The target is mitochondrial thioredoxin from Strongyloididae: MNNLRRLFTLSSTLAKAYPINNIRNNNFKQIAACRYYSSEVIFTIESSEEFDEKVMNSPYPVLVDFYADWCSPCQQLGPRLEAKVSNLGGQVSLAKINVDEVGNLADEFEISAIPTILGMKNGEVISKFEGMVDDETLDRFIADIVEN

The starting design is a 93-residue minibinder: DEFVERMKRKLYFLLKFIALLYDFVEFEAKRKGKDIRKIEKKFKRLYRMVLRLYEKVPFAKNEEERYWAENQHEYKFRRLLRLRRESFEYLRD

In silico complex, binder last:
Amino acid sequence: MNNLRRLFTLSSTLAKAYPINNIRNNNFKQIAACRYYSSEVIFTIESSEEFDEKVMNSPYPVLVDFYADWCSPCQQLGPRLEAKVSNLGGQVSLAKINVDEVGNLADEFEISAIPTILGMKNGEVISKFEGMVDDETLDRFIADIVEN
Amino acid sequence: DEFVERMKRKLYFLLKFIALLYDFVEFEAKRKGKDIRKIEKKFKRLYRMVLRLYEKVPFAKNEEERYWAENQHEYKFRRLLRLRRESFEYLRD
């Protein structure tokens, strides 16, 4: 049982290396849950290539957080987003983008203010908000992205 | 309103800075025979974003909305400084 947790910190190549011919519904669910352990759920984007691989090509919904270190509202919103995403069992990922370091992405998505949070699915922006929101609004935003 | 007057001055100077910087960049690019269509698009977009903020400032009613306006000004100013650097690097090459 504990060996499956080590597998989900690895690449999809290792997932291919362990084919399962027997159908075990509980085992499949545990493997999937272990695959989304913290290392893949919340990540900081450092290049456009990484954005393409982890966000545009993600099979799962991704919240994209455009922030900067000097932005006080951003520093308040970020931990709230991380906490909520961590509690969703890998149903949604959080990609953090520092606009001062990867500013070309902020240009590409025409970010006019920070913080800006995009809800992305299948490489498309399906929802967006700017600024601070209360927890009820944030929960609703995340739920809408997960369910669509 | 003291907040509105101060913010309008900041945003007016930012609009002026964007326009003057673009005029310089356009002049240098034409002199060097360089294509600036991508840079021009970025300058025009930033100008429009600052102008929208300028128009919204008189309607900031509470401390939260006013703090948000200050934050947006800071963001746009930093975007301009990045655009200036990017433009000069392009013109150098």

The site is mostly loops, where target Trp70, Pro73, Val99 and the Ile111–Pro115 stretch offer nonpolar surface and exposed backbone, bordered by acidic Asp100, Asp107 and Glu110. The binder meets it with helix 3, assisted by helix 2. All structures here are computed models, and all outcomes are predictions from them, not measurements. Replacements are made in the best binder so far, called the baseline.

## Design 1

p.Tyr75Glu, p.Arg78Trp and p.Arg82Ser: keep or toss, binding-wise?

Result: Toss; predicted binding worsens sharply. In the baseline, helix 3 sets Tyr75 against target Trp70, Val99 and Ile111–Ile114, Arg78 against target Trp70, and Arg82 against target Gly103. The variant cannot be placed reliably. A charged glutamate probably suits that nonpolar patch poorly, though losing the arginines may also matter.

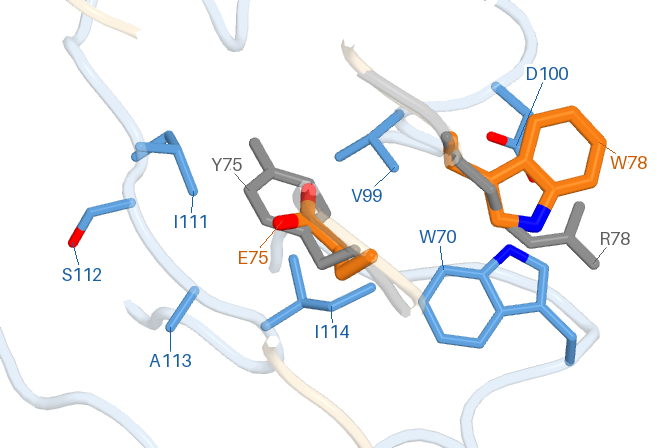
p.Tyr75Glu and p.Arg78Trp overlaid on the baseline pose near target Trp70, Val99 and Ile114, with old side chains gray, new ones orange and target residues blue. Dashes in these pictures mark polar contacts in a single prediction; some don't hold up in repeat predictions, and the text doesn't count them.

## Design 2

Do p.Asn71Glu, p.Glu74Arg and p.Lys76Arg make the binder–target association less stable?

Result: No, predicted stability is about the same, and the baseline stays. Binder position 71 loses its hydrogen bond to the target's Ile114 backbone but gains contact with target Trp70. Binder Arg74 still touches that tryptophan, and Arg76, like the lysine before it, bonds to the target's Ser112 backbone. These long side chains seem able to do similar jobs.

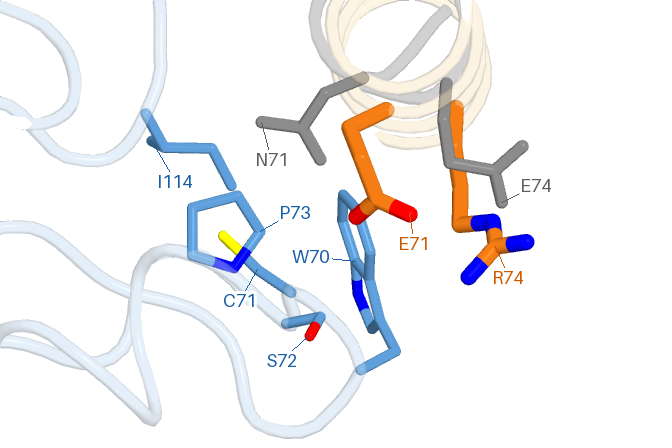
p.Asn71Glu and p.Glu74Arg beside target Trp70, Pro73 and Ile114.

## Design 3

Up, down, or flat: how do p.Arg45Tyr, p.Trp68His and p.Arg78Tyr affect binding?

Result: Down, steeply, in the prediction. Binder Trp68 originally covers target Ala113–Pro115, Glu130 and Gly131, while binder Arg45 and Arg78 meet target Glu110 and Trp70, respectively. No dependable complex emerges. The smaller ring at 68 or the loss of positive charge near an acidic surface could be responsible.

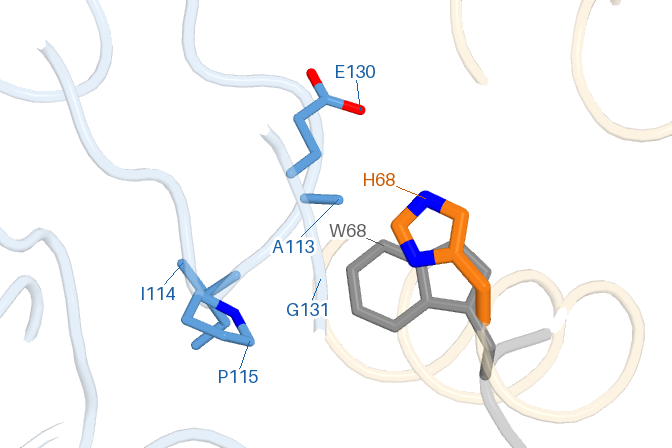
p.Trp68His beside target Pro115, Glu130 and Gly131.

## Design 4

Is binding preserved, improved, or reduced following p.Asn71Gln and p.Lys76Gly?

Result: Greatly reduced, the prediction says. Binder Asn71 and Lys76 hydrogen-bond to the target backbone at Ile114 and Ser112, respectively, but the variant's placement is uncertain. Glycine has no side chain to make such a bond and tends to loosen helices, while glutamine's extra length may fit poorly.

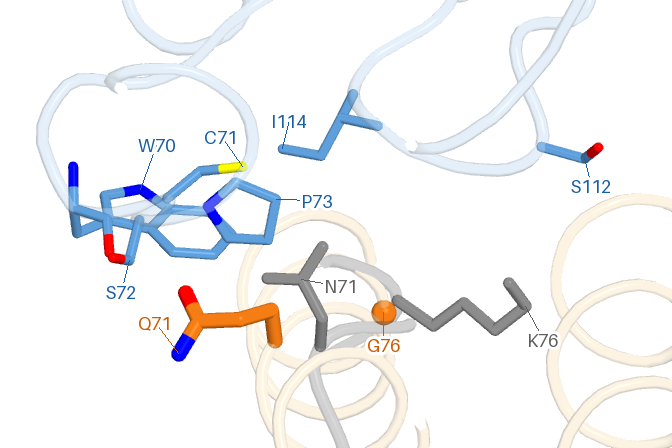
p.Asn71Gln and p.Lys76Gly near target Pro73, Ser112 and Ile114.

## Design 5

Does the variant with p.Asn71Met, p.Arg78Leu and p.Arg82Thr bind less well than the baseline?

Result: Yes, it is predicted to bind far less well. The replacements remove binder Asn71's hydrogen-bonding amide and the arginines lying against target Trp70 and Gly103. Lost charge is a plausible cause, but the model is too uncertain to show new contacts.

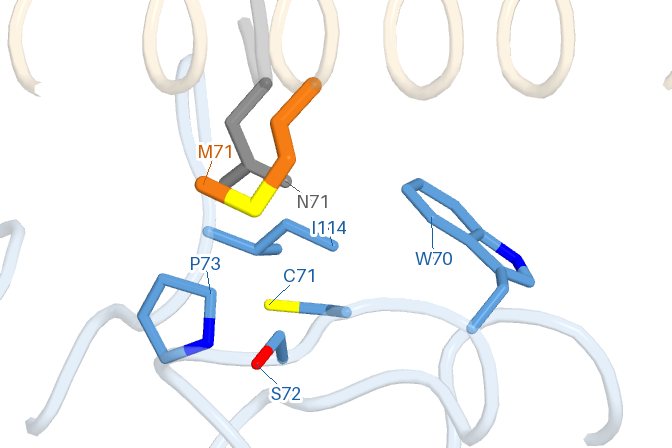
p.Asn71Met beside target Trp70, Pro73 and Ile114.

## Design 6

What would you expect if p.Arg45Phe, p.Tyr67Asp and p.Trp68Tyr were applied to the binder?

Result: Expect much stronger binding, probably. This becomes the baseline. On helix 2, Phe45 keeps arginine's contact with target Glu110. On helix 3, Asp67 only grazes the target, as tyrosine did, and Tyr68 rests on target Gly131, covering less than tryptophan.

The gains appear elsewhere: binder Asn71 reaches target Trp70, binder Arg79 gives up target Gly103 and bonds to the Ile111 backbone, and binder Arg82 forms a salt bridge with target Asp107. The helix may be seated better, though no single replacement can be credited.

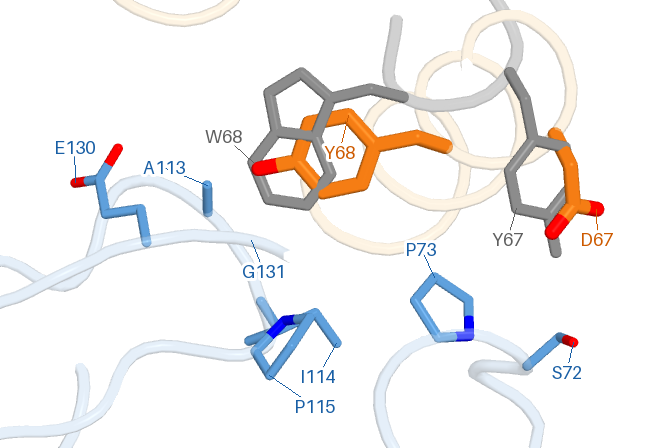
p.Trp68Tyr and p.Tyr67Asp near target Ser72, Pro73 and Gly131.

## Design 7

p.Arg31Lys, p.Asn71Val and p.Tyr75Phe: keep or toss?

Result: Keep; predicted binding improves, and all three carry forward. Binder Val71 gives up asparagine's hydrogen bond, by now to the target's Ser72 backbone, and nestles against target Cys71 and Ile114 as well as Trp70 and Pro73. Binder Phe75 loses contact with target Trp70 and the bond to the Ile111 backbone, yet stays against target Val99 and Ile111–Ile114. Nonpolar packing seems to suit this patch. Position 31, on helix 1, makes no lasting contact either way.

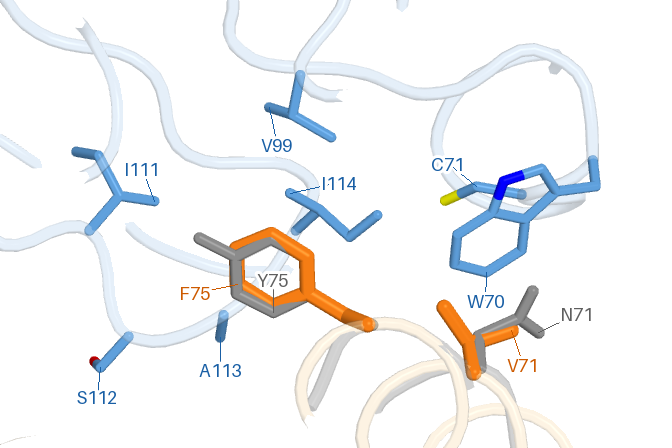
p.Tyr75Phe and p.Asn71Val among target Trp70, Val99, Ile111 and Ile114.

## Design 8

Do p.Phe45Lys and p.Glu74Val make the association less stable?

Result: Yes, the modelled association is less stable. Binder Lys45 forms a salt bridge with target Glu110, where phenylalanine lay, and binder Val74 retains glutamate's contact with target Trp70. The contacts do not readily explain the decline, though an exposed salt bridge may be worth less than a well-packed ring.

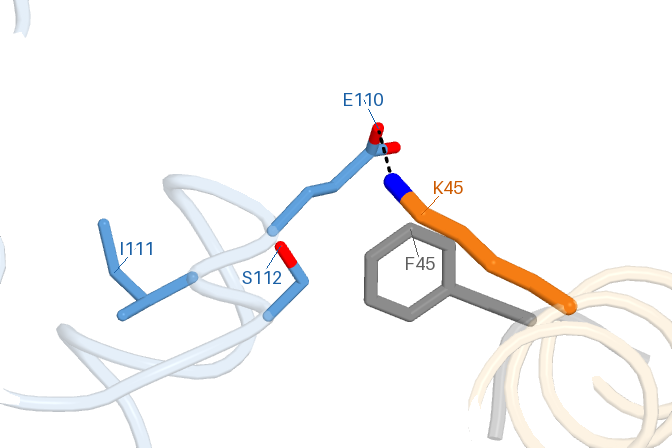
p.Phe45Lys beside target Glu110, Ile111 and Ser112.

## Design 9

Up, down, or flat: where do p.Val71Gln, p.Gln72Arg and p.Arg79Glu send binding?

Result: Down, by a large predicted margin. No trustworthy arrangement is found. Baseline Arg79 pairs with target Asp107, so glutamate would probably turn attraction into repulsion. The other replacements put a polar group in binder Val71's nonpolar niche and endanger binder Gln72's bond to the target's Ile114 backbone.

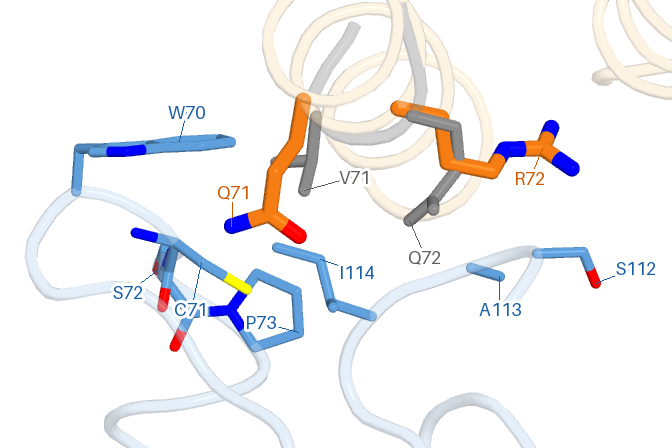
p.Gln72Arg and p.Val71Gln overlaid on the baseline pose near target Trp70, Ala113 and Ile114.

## Design 10

Is binding preserved, improved, or reduced following p.Pro58Glu, p.Arg78His and p.Arg79Glu?

Result: Predicted binding is much reduced. Binder Pro58 has no stable contact to lose, but baseline Arg78 and Arg79 form salt bridges with target Asp100 and Asp107, respectively. Mostly neutral histidine and negative glutamate are poor substitutes, which may explain why the variant has no convincing placement.

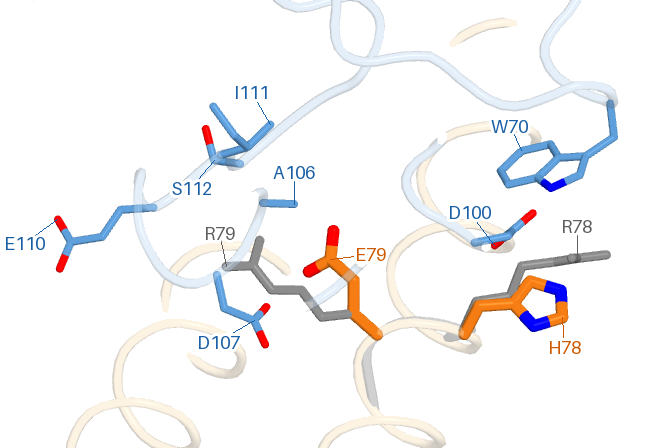
p.Arg79Glu and p.Arg78His overlaid on the baseline pose near target Trp70, Asp100 and Asp107.

## Design 11

Does the variant with p.Lys42Leu and p.Lys76His bind less well than the baseline?

Result: No, it is predicted to bind better, and becomes the baseline. On helix 2, Lys42 has come to merely brush target Asp107, whereas leucine sits against it. Binder His76 preserves the bond to the target's Ser112 backbone. Binder Phe45 also reaches target Ile111, while binder Phe75 leaves target Ser112. Closer packing of helix 2 may help, but either replacement could contribute.

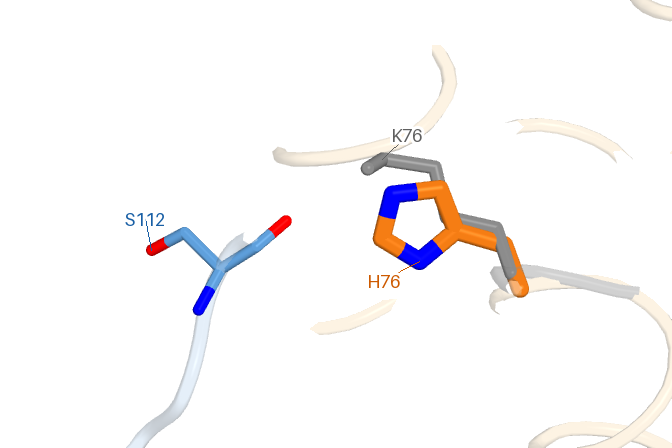
p.Lys76His beside target Ser112.

## Design 12

What would you expect from p.Lys41Gln, p.Phe45Gly and p.Arg78Pro?

Result: Expect far weaker binding, most likely. Each position lets go of the target: 41 of Met1, 45 of Glu110 and Ile111, and 78 of Trp70 and Asp100. Binder Leu42 also slips off target Asp107. Glycine and proline may additionally destabilize their helices.

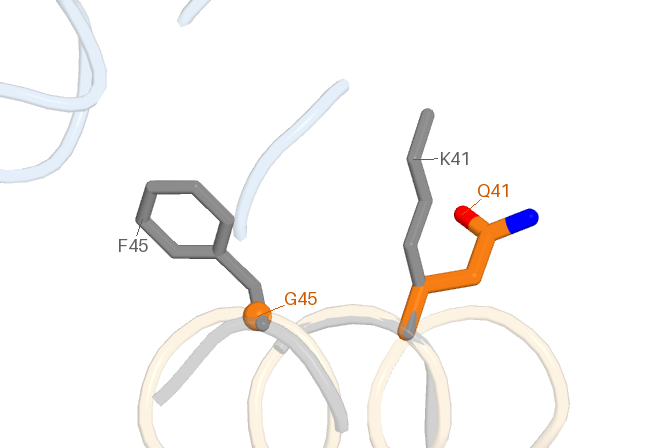
p.Phe45Gly and p.Lys41Gln, with the old binder overlaid on the new pose and no target residue near enough to draw.

## Design 13

p.Tyr68Leu and p.Gln72Val: keep or toss, binding-wise?

Result: Toss; computed binding worsens. Binder Leu68 only skims target Gly131, where tyrosine rested. Binder Val72 still touches target Ala113 but cannot make glutamine's bond to the target's Ile114 backbone. Binder Phe45 also loses target Ile111, and added packing around target Ser112 apparently fails to compensate.

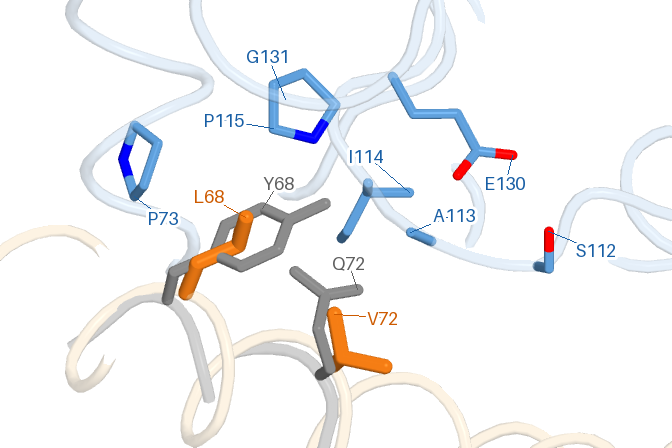
p.Tyr68Leu and p.Gln72Val near target Ala113, Ile114 and Gly131.

## Design 14

Do p.Phe75Ile and p.Arg78Trp make the association less stable?

Result: Yes, far less stable by prediction. The variant has no reliable binding position. Branched isoleucine may not fill binder Phe75's space among target Val99, Ile111, Ala113 and Ile114, and tryptophan cannot reproduce binder Arg78's salt bridge with target Asp100.

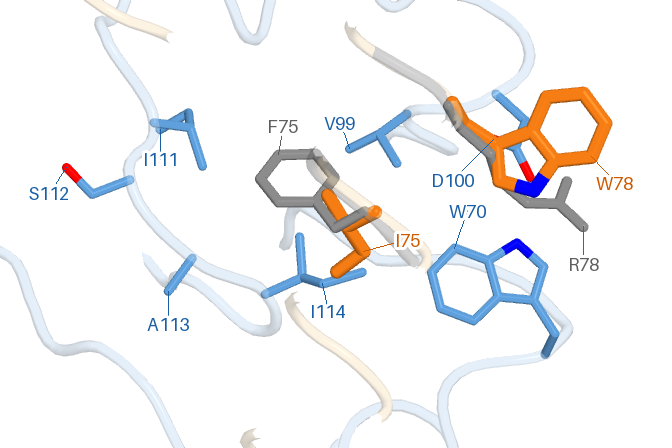
p.Phe75Ile and p.Arg78Trp overlaid on the baseline pose near target Trp70, Val99, Asp100 and Ile114.

## Design 15

Up, down, or flat: how do p.Leu42Met, p.Arg78Tyr and p.Arg82His affect binding?

Result: Down, with a large predicted drop. Binder Met42, Tyr78 and His82 still touch target Asp107, Trp70 and Gly103, respectively. However, the replaced arginines' salt bridges to target Asp100 and Asp107 vanish, along with binder Arg82's backbone hydrogen bond, and binder Arg79 shifts its bond from target Ile111 to Gly103. Packing alone seems a poor substitute for charge pairing here.

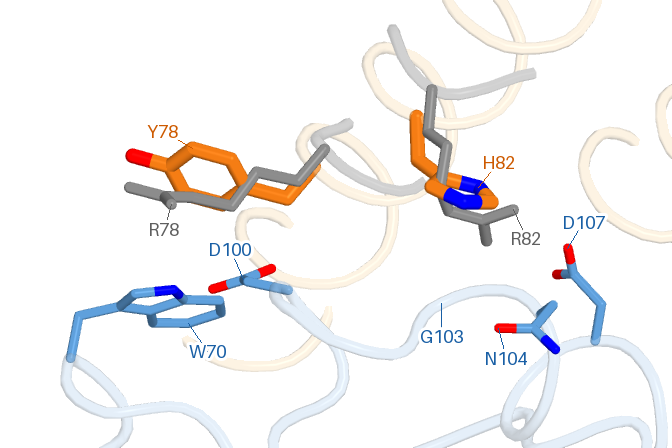
p.Arg82His and p.Arg78Tyr near target Trp70, Asp100, Gly103 and Asp107.

## What the predictions favor

Design 11 is the best overall and is predicted to bind far better than the start. It carries p.Arg31Lys, p.Lys42Leu, p.Arg45Phe, p.Tyr67Asp, p.Trp68Tyr, p.Asn71Val, p.Tyr75Phe and p.Lys76His.

Its sequence is: DEFVERMKRKLYFLLKFIALLYDFVEFEAKKKGKDIRKIEKLFKFLYRMVLRLYEKVPFAKNEEERDYAEVQHEFHFRRLLRLRRESFEYLRD

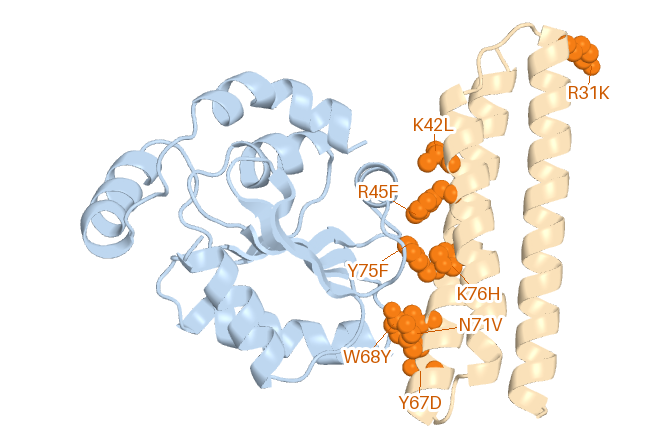
The final complex, with the target pale blue, the binder pale orange and side chains that differ from the start as orange spheres.

The predictions favor a nonpolar center on helix 3, with Val71 against target Trp70 and Pro73, and Phe75 against target Val99, Ile111 and Ile114. Around it, they favor side chains at binder positions 72 and 76 that hydrogen-bond to the target's backbone, tyrosine at 68, and packing from Leu42 and Phe45 on helix 2. Arginines at binder positions 78, 79 and 82 match the target's Asp100 and Asp107.

Every design that replaces any of those arginines fares far worse, although none is changed alone. With the same caution, the predictions argue against acidic residues at binder positions 75 and 79, giving up the rings at 45, 68 and 75, and putting glycine or proline into the contacting helices.